# Nanobody variants against a Mammaliicoccus DUF4268 protein

The target is a DUF4268 domain-containing protein from Mammaliicoccus, possibly represented here by a single domain. The site is a face of β-strands bearing exposed tryptophans, bordered by loops and helical residues.

Target sequence: MTSNQKKIYSVFARLFEEFKVSDQRCWLEIDRNKNGIAINFTHWHDSYESNNKWIAIYENHPESFERLKNHMVEVMRGKALIKKGL

Starting nanobody: QVQLQESGGGLVQPGGSLRLSCAASGFTFSYYNMYWVRQAPEKGLEWVSTISGRGRLKYYKDSVKGRFTVSRDNAKNTLYLQMNSLKPEDAAQYYCAKQDSVTYDDSDDIDGDDYRGQGTQVTVSS

Predicted complex (target, then binder):
């Protein structure tokens, strides 16, 4: 198991703890494909044009893990909507 | 070059059925959530349904649950909307859309623009 794999699994475990207690309408998925491990998070809210927005974390971009995880946690706590640039 | 082409619209009587298709190209289709929106005259865009990239998770506007089914065929790069028990209020221009994701590459204030096709018209006559 590579260092990045250990880190992204740890990120997913943390997100799952928040998911279990969240009251938000959301999908949380972990995906294994030819490009590696990815985490996908979809949040459902009427403020979005499509009624939802989506965040992705990819194994090969560990520099983004903490920032994107923190944003997903804020969203699952009802403190924010998904937006770019954070 | 993202391209989305909707088809399958037409005129039906109330209670009838239509199947919409959306042919996609210019991106790795299976990686992206896809959705349907619709617009009736003098109304804003209304979200209808979303399907996850792998097609396992589906979500619907309450007014269409039980009547509409979203699906995708990732081998054919095609999104579908099966519409049953059509009502006059379902009449609209229907668009498929590719949703952009928030990801590691947010450094260049990528606009949140989703990509939509030209749409296909659904008319329900009474």
């Amino acid at each position: 198991m590579t260092s990045n794999q250990k880190k992204i699994y740890s990120v997913f475990a943390r997100l799952f703890e928040e998911f279990k207690v969240s009251d938000q309408r959301c999908w949380l998925e972990i995906d294994r494909n030819k490009n590696g491990i990815a985490i996908n998070f979809t949040h459902w809210h009427d403020s979005y044009e499509s009624n939802n927005k989506w965040i992705a974390i990819y194994e090969n971009h560990p520099e983004s893990f903490e920032r994107l995880k923190n944003h997903m946690v804020e969203v699952m706590r009802g403190k924010a909507l998904i937006k770019k640039g954070l | 070059q993202v391209q989305l082409q909707e088809s399958g619209g037409g005129l039906v009587q109330p209670g009838g059925s239509l199947r919409l298709s959306c042919a996609a190209s210019g991106f790795t289709f299976s990686y992206y959530n896809m959705y349907w929106v619709r617009q009736a005259p003098e109304k804003g865009l209304e979200w209808v349904s979303t399907i996850s990239g792998r097609g396992r998770l589906k979500y619907y506007k309450d007014s269409v649950k039980g009547r509409f089914t979203v699906s995708r065929d990732n081998a054919k790069n095609t999104l579908y909307l099966q519409m049953n028990s059509l009502k006059p209020e379902d009449a609209a221009q229907y668009y498929c859309a590719k949703q952009d994701s928030v990801t590691y590459d947010d450094s260049d204030d990528i606009d949140g623009d989703d990509y939509r096709g030209q749409g296909t018209q659904v008319t329900v006559s009474s």

Numbering runs sequentially along each chain and follows no antibody scheme. All structures and binding outcomes here are computed predictions, not measurements.

In the starting model, the binder's CDR2 lies over target W27 and W44, while CDR1 reaches target N35, T42 and W54. CDR3 pairs its backbone with the target strand at W54 and A56, then continues toward target R67 and K84. Each mutant is made from and compared with the current lead, the best design so far.

## 1. V102I and Y104D

Together, V102I and Y104D give a predicted loss. Binder V102 normally pairs with the target strand and nestles against target I55, I82 and K84, while binder Y104 rests on target Y58 and H61. The mutant cannot be placed reliably, so its contacts offer no explanation.

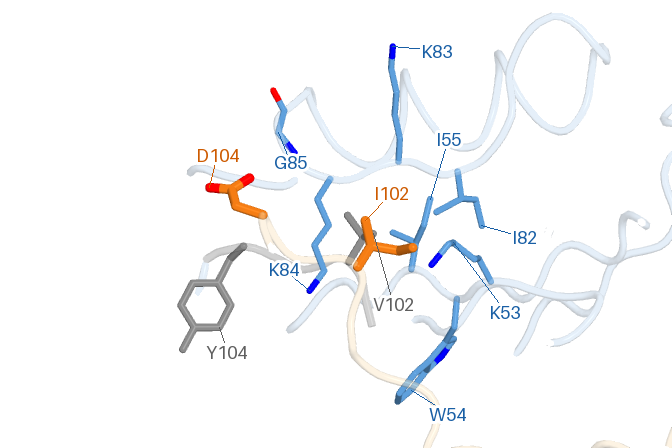
V102I and Y104D, overlaid on the earlier pose near target W54, I55, I82 and K84, with old side chains gray, new ones orange and target residues blue. The close-ups each come from a single predicted structure, whose polar contacts are dashed; some don't hold up in repeat predictions, and the text doesn't count them.

## 2. N33M and Y104T

The pair N33M and Y104T is predicted to be damaging. Methionine lacks the amide of binder N33, which hydrogen-bonds to target T42, and threonine lacks the ring that meets target Y58 and H61. Either could matter, but no dependable model of the complex emerges.

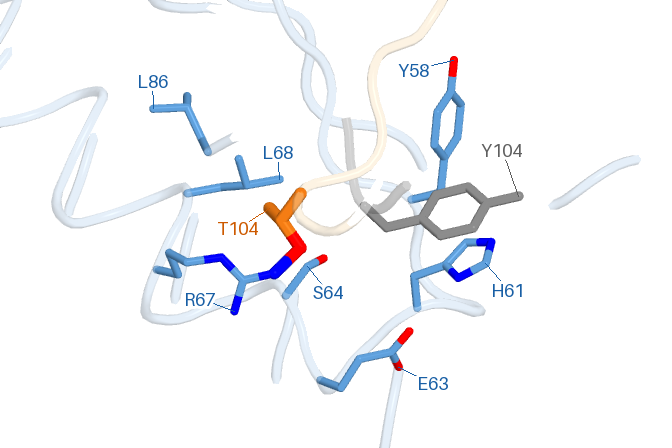
Y104T beside target Y58, H61 and R67.

## 3. S101D

The S101D mutant is predicted to bind more weakly. Binder S101 lies against target W54, and the aspartate's placement is uncertain. Bringing a charge against this aromatic surface plausibly costs more in lost hydration than it returns.

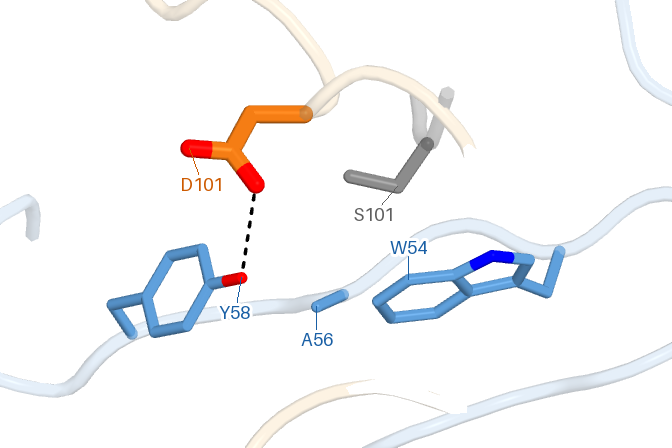
S101D beside target W54, A56 and Y58.

## 4. Y35F

Y35F is predicted to be tolerated, with no advantage, and is not carried forward. Both rings lean on target S50, suggesting that the hydroxyl contributes little.

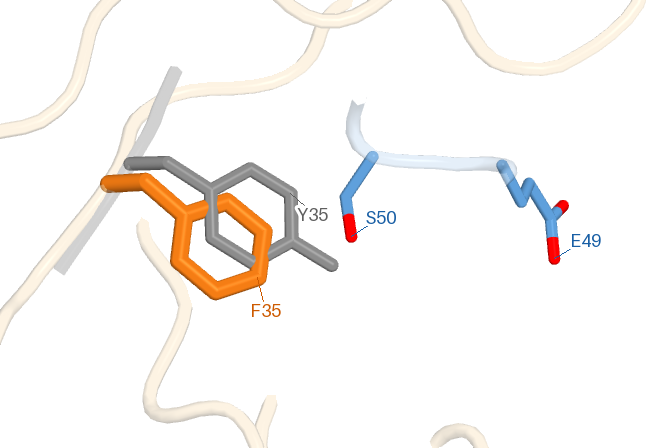
Y35F near target E49 and S50.

## 5. Y31N

Y31N brings a predicted gain and enters the current lead. The CDR1 tyrosine hydrogen-bonds to target N35, whereas asparagine only grazes target N33 and W54. Elsewhere, the backbone of binder D100 gains a hydrogen bond to target W54, and binder Y59 loses its bond to target R25. The smaller residue may let the loops settle better, although the contacts give no clear cause.

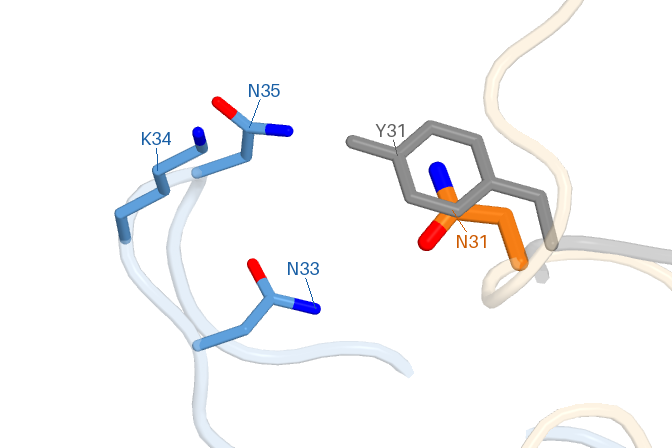
Y31N near target N33, K34 and N35.

## 6. T50L

A predicted loss follows from T50L. In CDR2, threonine touches target W44 and hydrogen-bonds to target N52. Leucine contacts target W27, W44 and N52 but cannot make that bond, and its nonpolar bulk apparently fails to compensate.

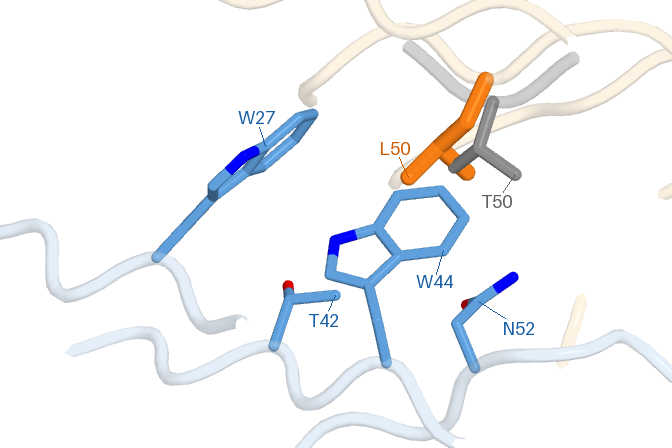
T50L among target W27, T42, W44 and N52.

## 7. R54Y and L57I

With R54Y and L57I, the nanobody is predicted to bind more weakly. The salt bridge from binder R54 to target D31 disappears, and tyrosine finds no lasting partner. Isoleucine keeps leucine's contact with target W27 but not with E29, and binder N33 loses its hydrogen bond to target T42. Either CDR2 edit could be responsible.

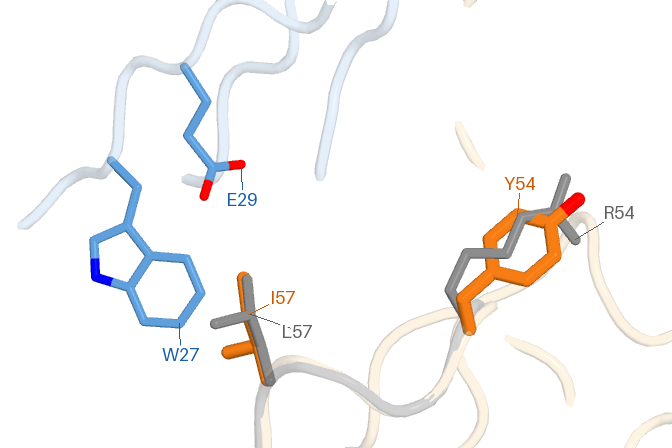
L57I and R54Y, with the old binder overlaid on the new pose and target W27 and E29 shown.

## 8. D100E and S101P

D100E with S101P yields a large predicted gain, and both join the current lead. Binder D100 makes a backbone hydrogen bond to target W54, which the glutamate scarcely reaches. Proline retains serine's contact with target W54 and adds target A56. Its ring may both fit this nonpolar patch and stiffen CDR3 just before the paired backbone, but this mutant cannot separate the edits.

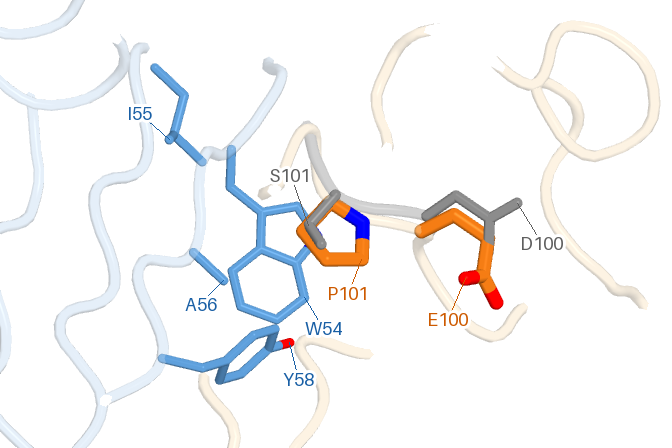
S101P and D100E beside target W54, I55, A56 and Y58.

## 9. N33Q

N33Q leaves predicted binding about the same, so the current lead stands. Like asparagine, glutamine hydrogen-bonds to target T42 and touches target W54. It adds a bond to target N52, perhaps offset by the loss of binder Q99's backbone bond to target W54.

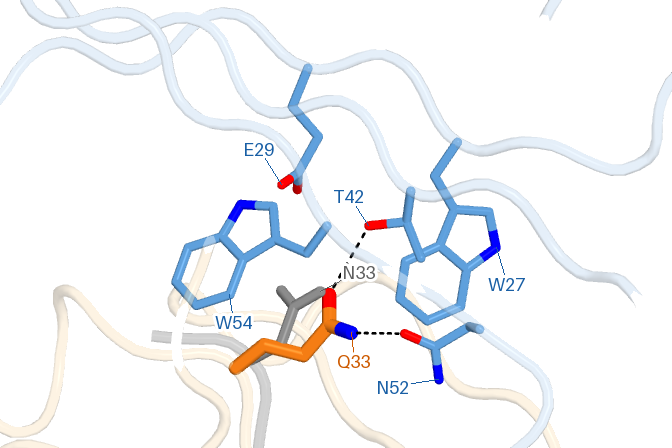
Binder N33Q near target T42, N52 and W54.

## 10. Y104L

Y104L is predicted to be damaging. Tyrosine lies against target Y58 and H61, with its backbone bonded to target R67, whereas leucine sits against target L68 and L86. Neighbouring binder T103 also loses its hydrogen bond to the backbone of target A56. The aromatic side chain seems to position this stretch of CDR3 in a way that hydrophobicity alone does not.

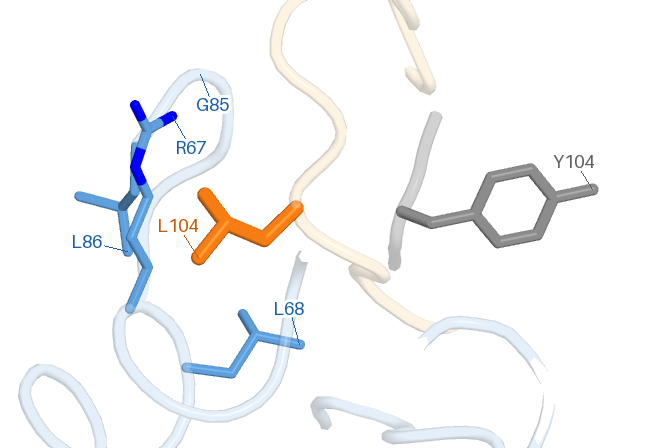
Y104L near target R67, L68 and L86, with the old binder overlaid on the new pose.

## 11. N33M and D106V

Combining N33M and D106V produces a large predicted loss. Methionine still touches target T42 and W54, but the hydrogen bond to T42 is gone. Binder D106 forms a salt bridge with target R67, contacts target K84 and bonds to the backbone of target G85, whereas valine merely brushes target R67 and L86. Both edits remove polar interactions, and their shares of the loss are unknown.

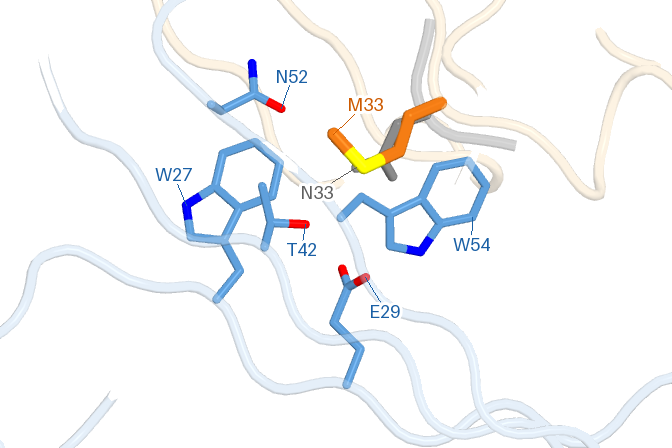
Binder N33M near target T42, N52 and W54.

## 12. Y35Q

Y35Q is predicted to be neutral and is not retained. Tyrosine makes only glancing contact with target S50 in the current lead, while glutamine hydrogen-bonds to target S50 and N52. Those bonds may do little more than replace bonds to water.

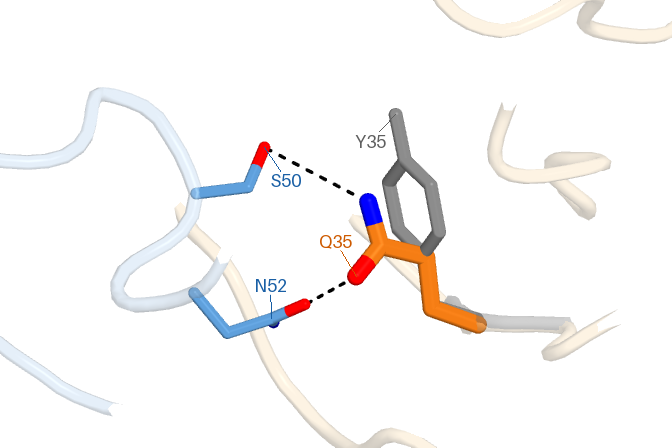
Y35Q beside target S50 and N52.

## 13. P101G

The P101G mutant is predicted to bind far more weakly. Proline's fit against target W54 and A56 gives way to faint contact with target W54 and K84, and binder T103 loses its bond to the target A56 backbone. Glycine offers no side chain and much more flexibility. Since binder E100 remains, the result suggests that proline matters to the gain in mutant 8.

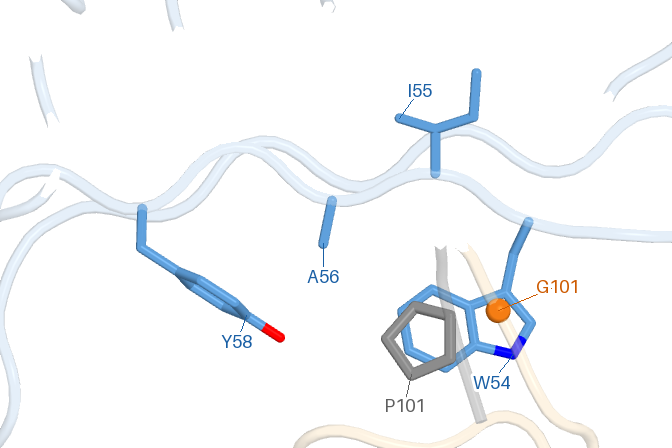
P101G beside target W54, I55, A56 and Y58.

## 14. S52N

S52N is predicted to be advantageous and becomes part of the current lead. Serine at this CDR2 position touches target W27. Asparagine preserves that contact and also reaches target E29, forming a hydrogen bond. The longer side chain probably helps by bringing a donor within range of the carboxylate.

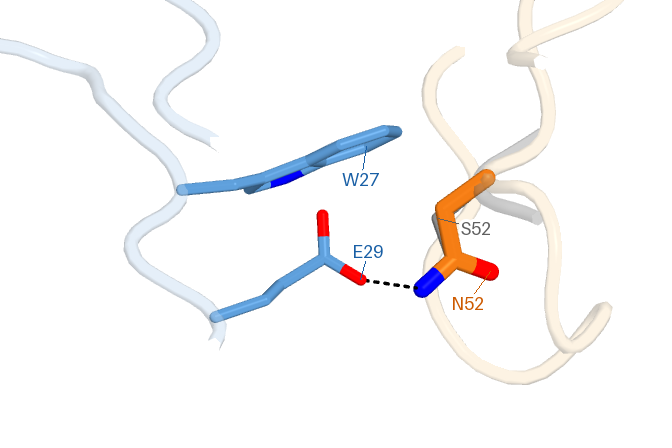
Binder S52N beside target W27 and E29.

## 15. G112L

G112L makes no appreciable difference to predicted binding and is left out. Glycine and leucine alike only skim target K84, consistent with a CDR3 position at the margin of the interface.

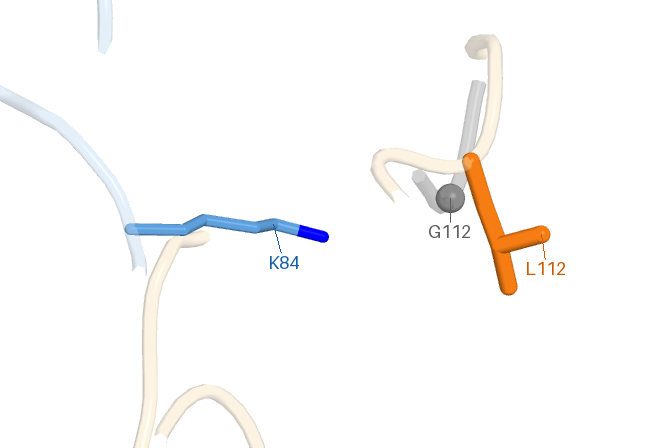
G112L near target K84.

## 16. P101G

Made in the current lead carrying S52N, P101G again gives a large predicted loss. Close contact with target W54 and A56 dwindles to a light touch on target W54 and K84, and binder T103 loses both its packing and its hydrogen bond at target A56. The CDR2 edit does not appear to relieve the need for proline.

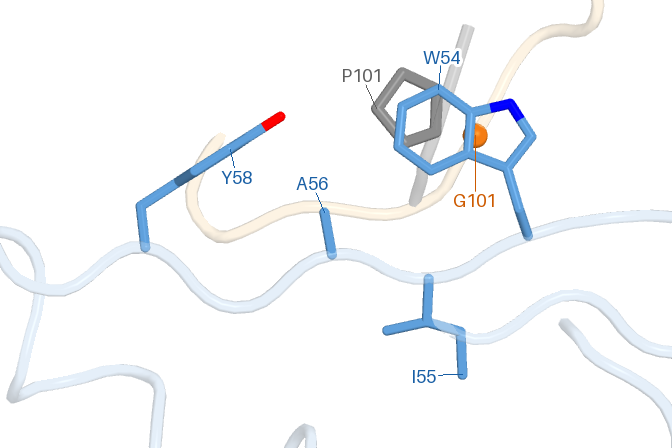
P101G with target W54, I55, A56 and Y58.

## 17. L57E

L57E results in a predicted loss. Leucine spans target W27 and E29, whereas glutamate keeps only the tryptophan contact. Repulsion from target E29 and a poorer nonpolar fit are both plausible causes.

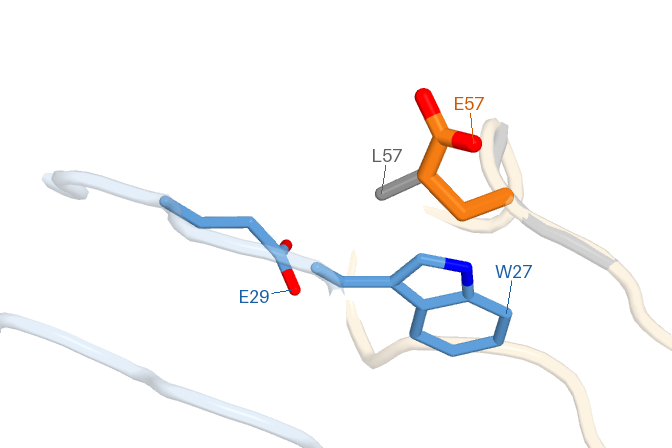
L57E beside target W27 and E29.

## The final design and what the predictions favor

The best design is mutant 14, which carries Y31N, S52N, D100E and S101P and is predicted to bind far more tightly than the start. Its interface is modelled with confidence.

Final sequence: QVQLQESGGGLVQPGGSLRLSCAASGFTFSNYNMYWVRQAPEKGLEWVSTINGRGRLKYYKDSVKGRFTVSRDNAKNTLYLQMNSLKPEDAAQYYCAKQEPVTYDDSDDIDGDDYRGQGTQVTVSS

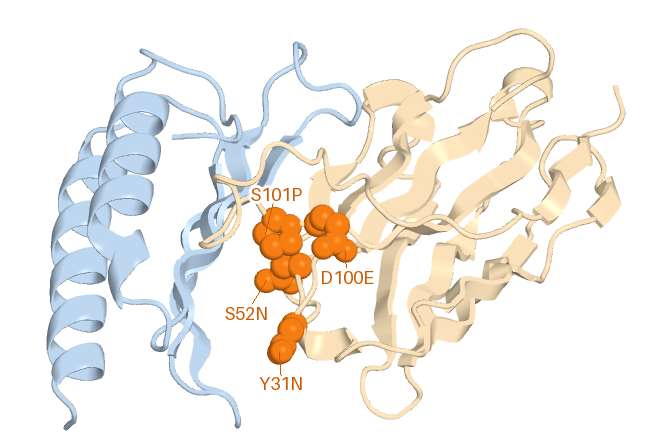
The final complex, with the target pale blue, the binder pale orange and the side chains changed from the start as orange spheres.

The predictions favor a CDR3 held firmly along the target strand from W54 to Y58. Binder position 101 does best with proline, while glycine and aspartate are to be avoided. Binder V102 and T103 supply hydrogen bonds to the target backbone, and position 104 prefers tyrosine to leaucine beside target Y58 and H61.

In CDR2, the favored residues are a small hydrogen-bonding threonine at 50 for target N52, an asparagine at 52 for target E29, and a leucine at 57 over target W27 and E29. Nonpolar bulk at 50 and negative charge at 57 are disfavored. In CDR1, asparagine is preferred to tyrosine at 31, and either amide serves at 33, facing target T42.

The salt bridges from binder R54 to target D31 and from binder D106 to target R67 seem worth keeping, although each is removed only alongside another edit. Binder positions 35 and 112 accept the substitutions tried without predicted benefit. Overall, the models favor snug packing on the target's aromatic residues, with matched polar partners around them.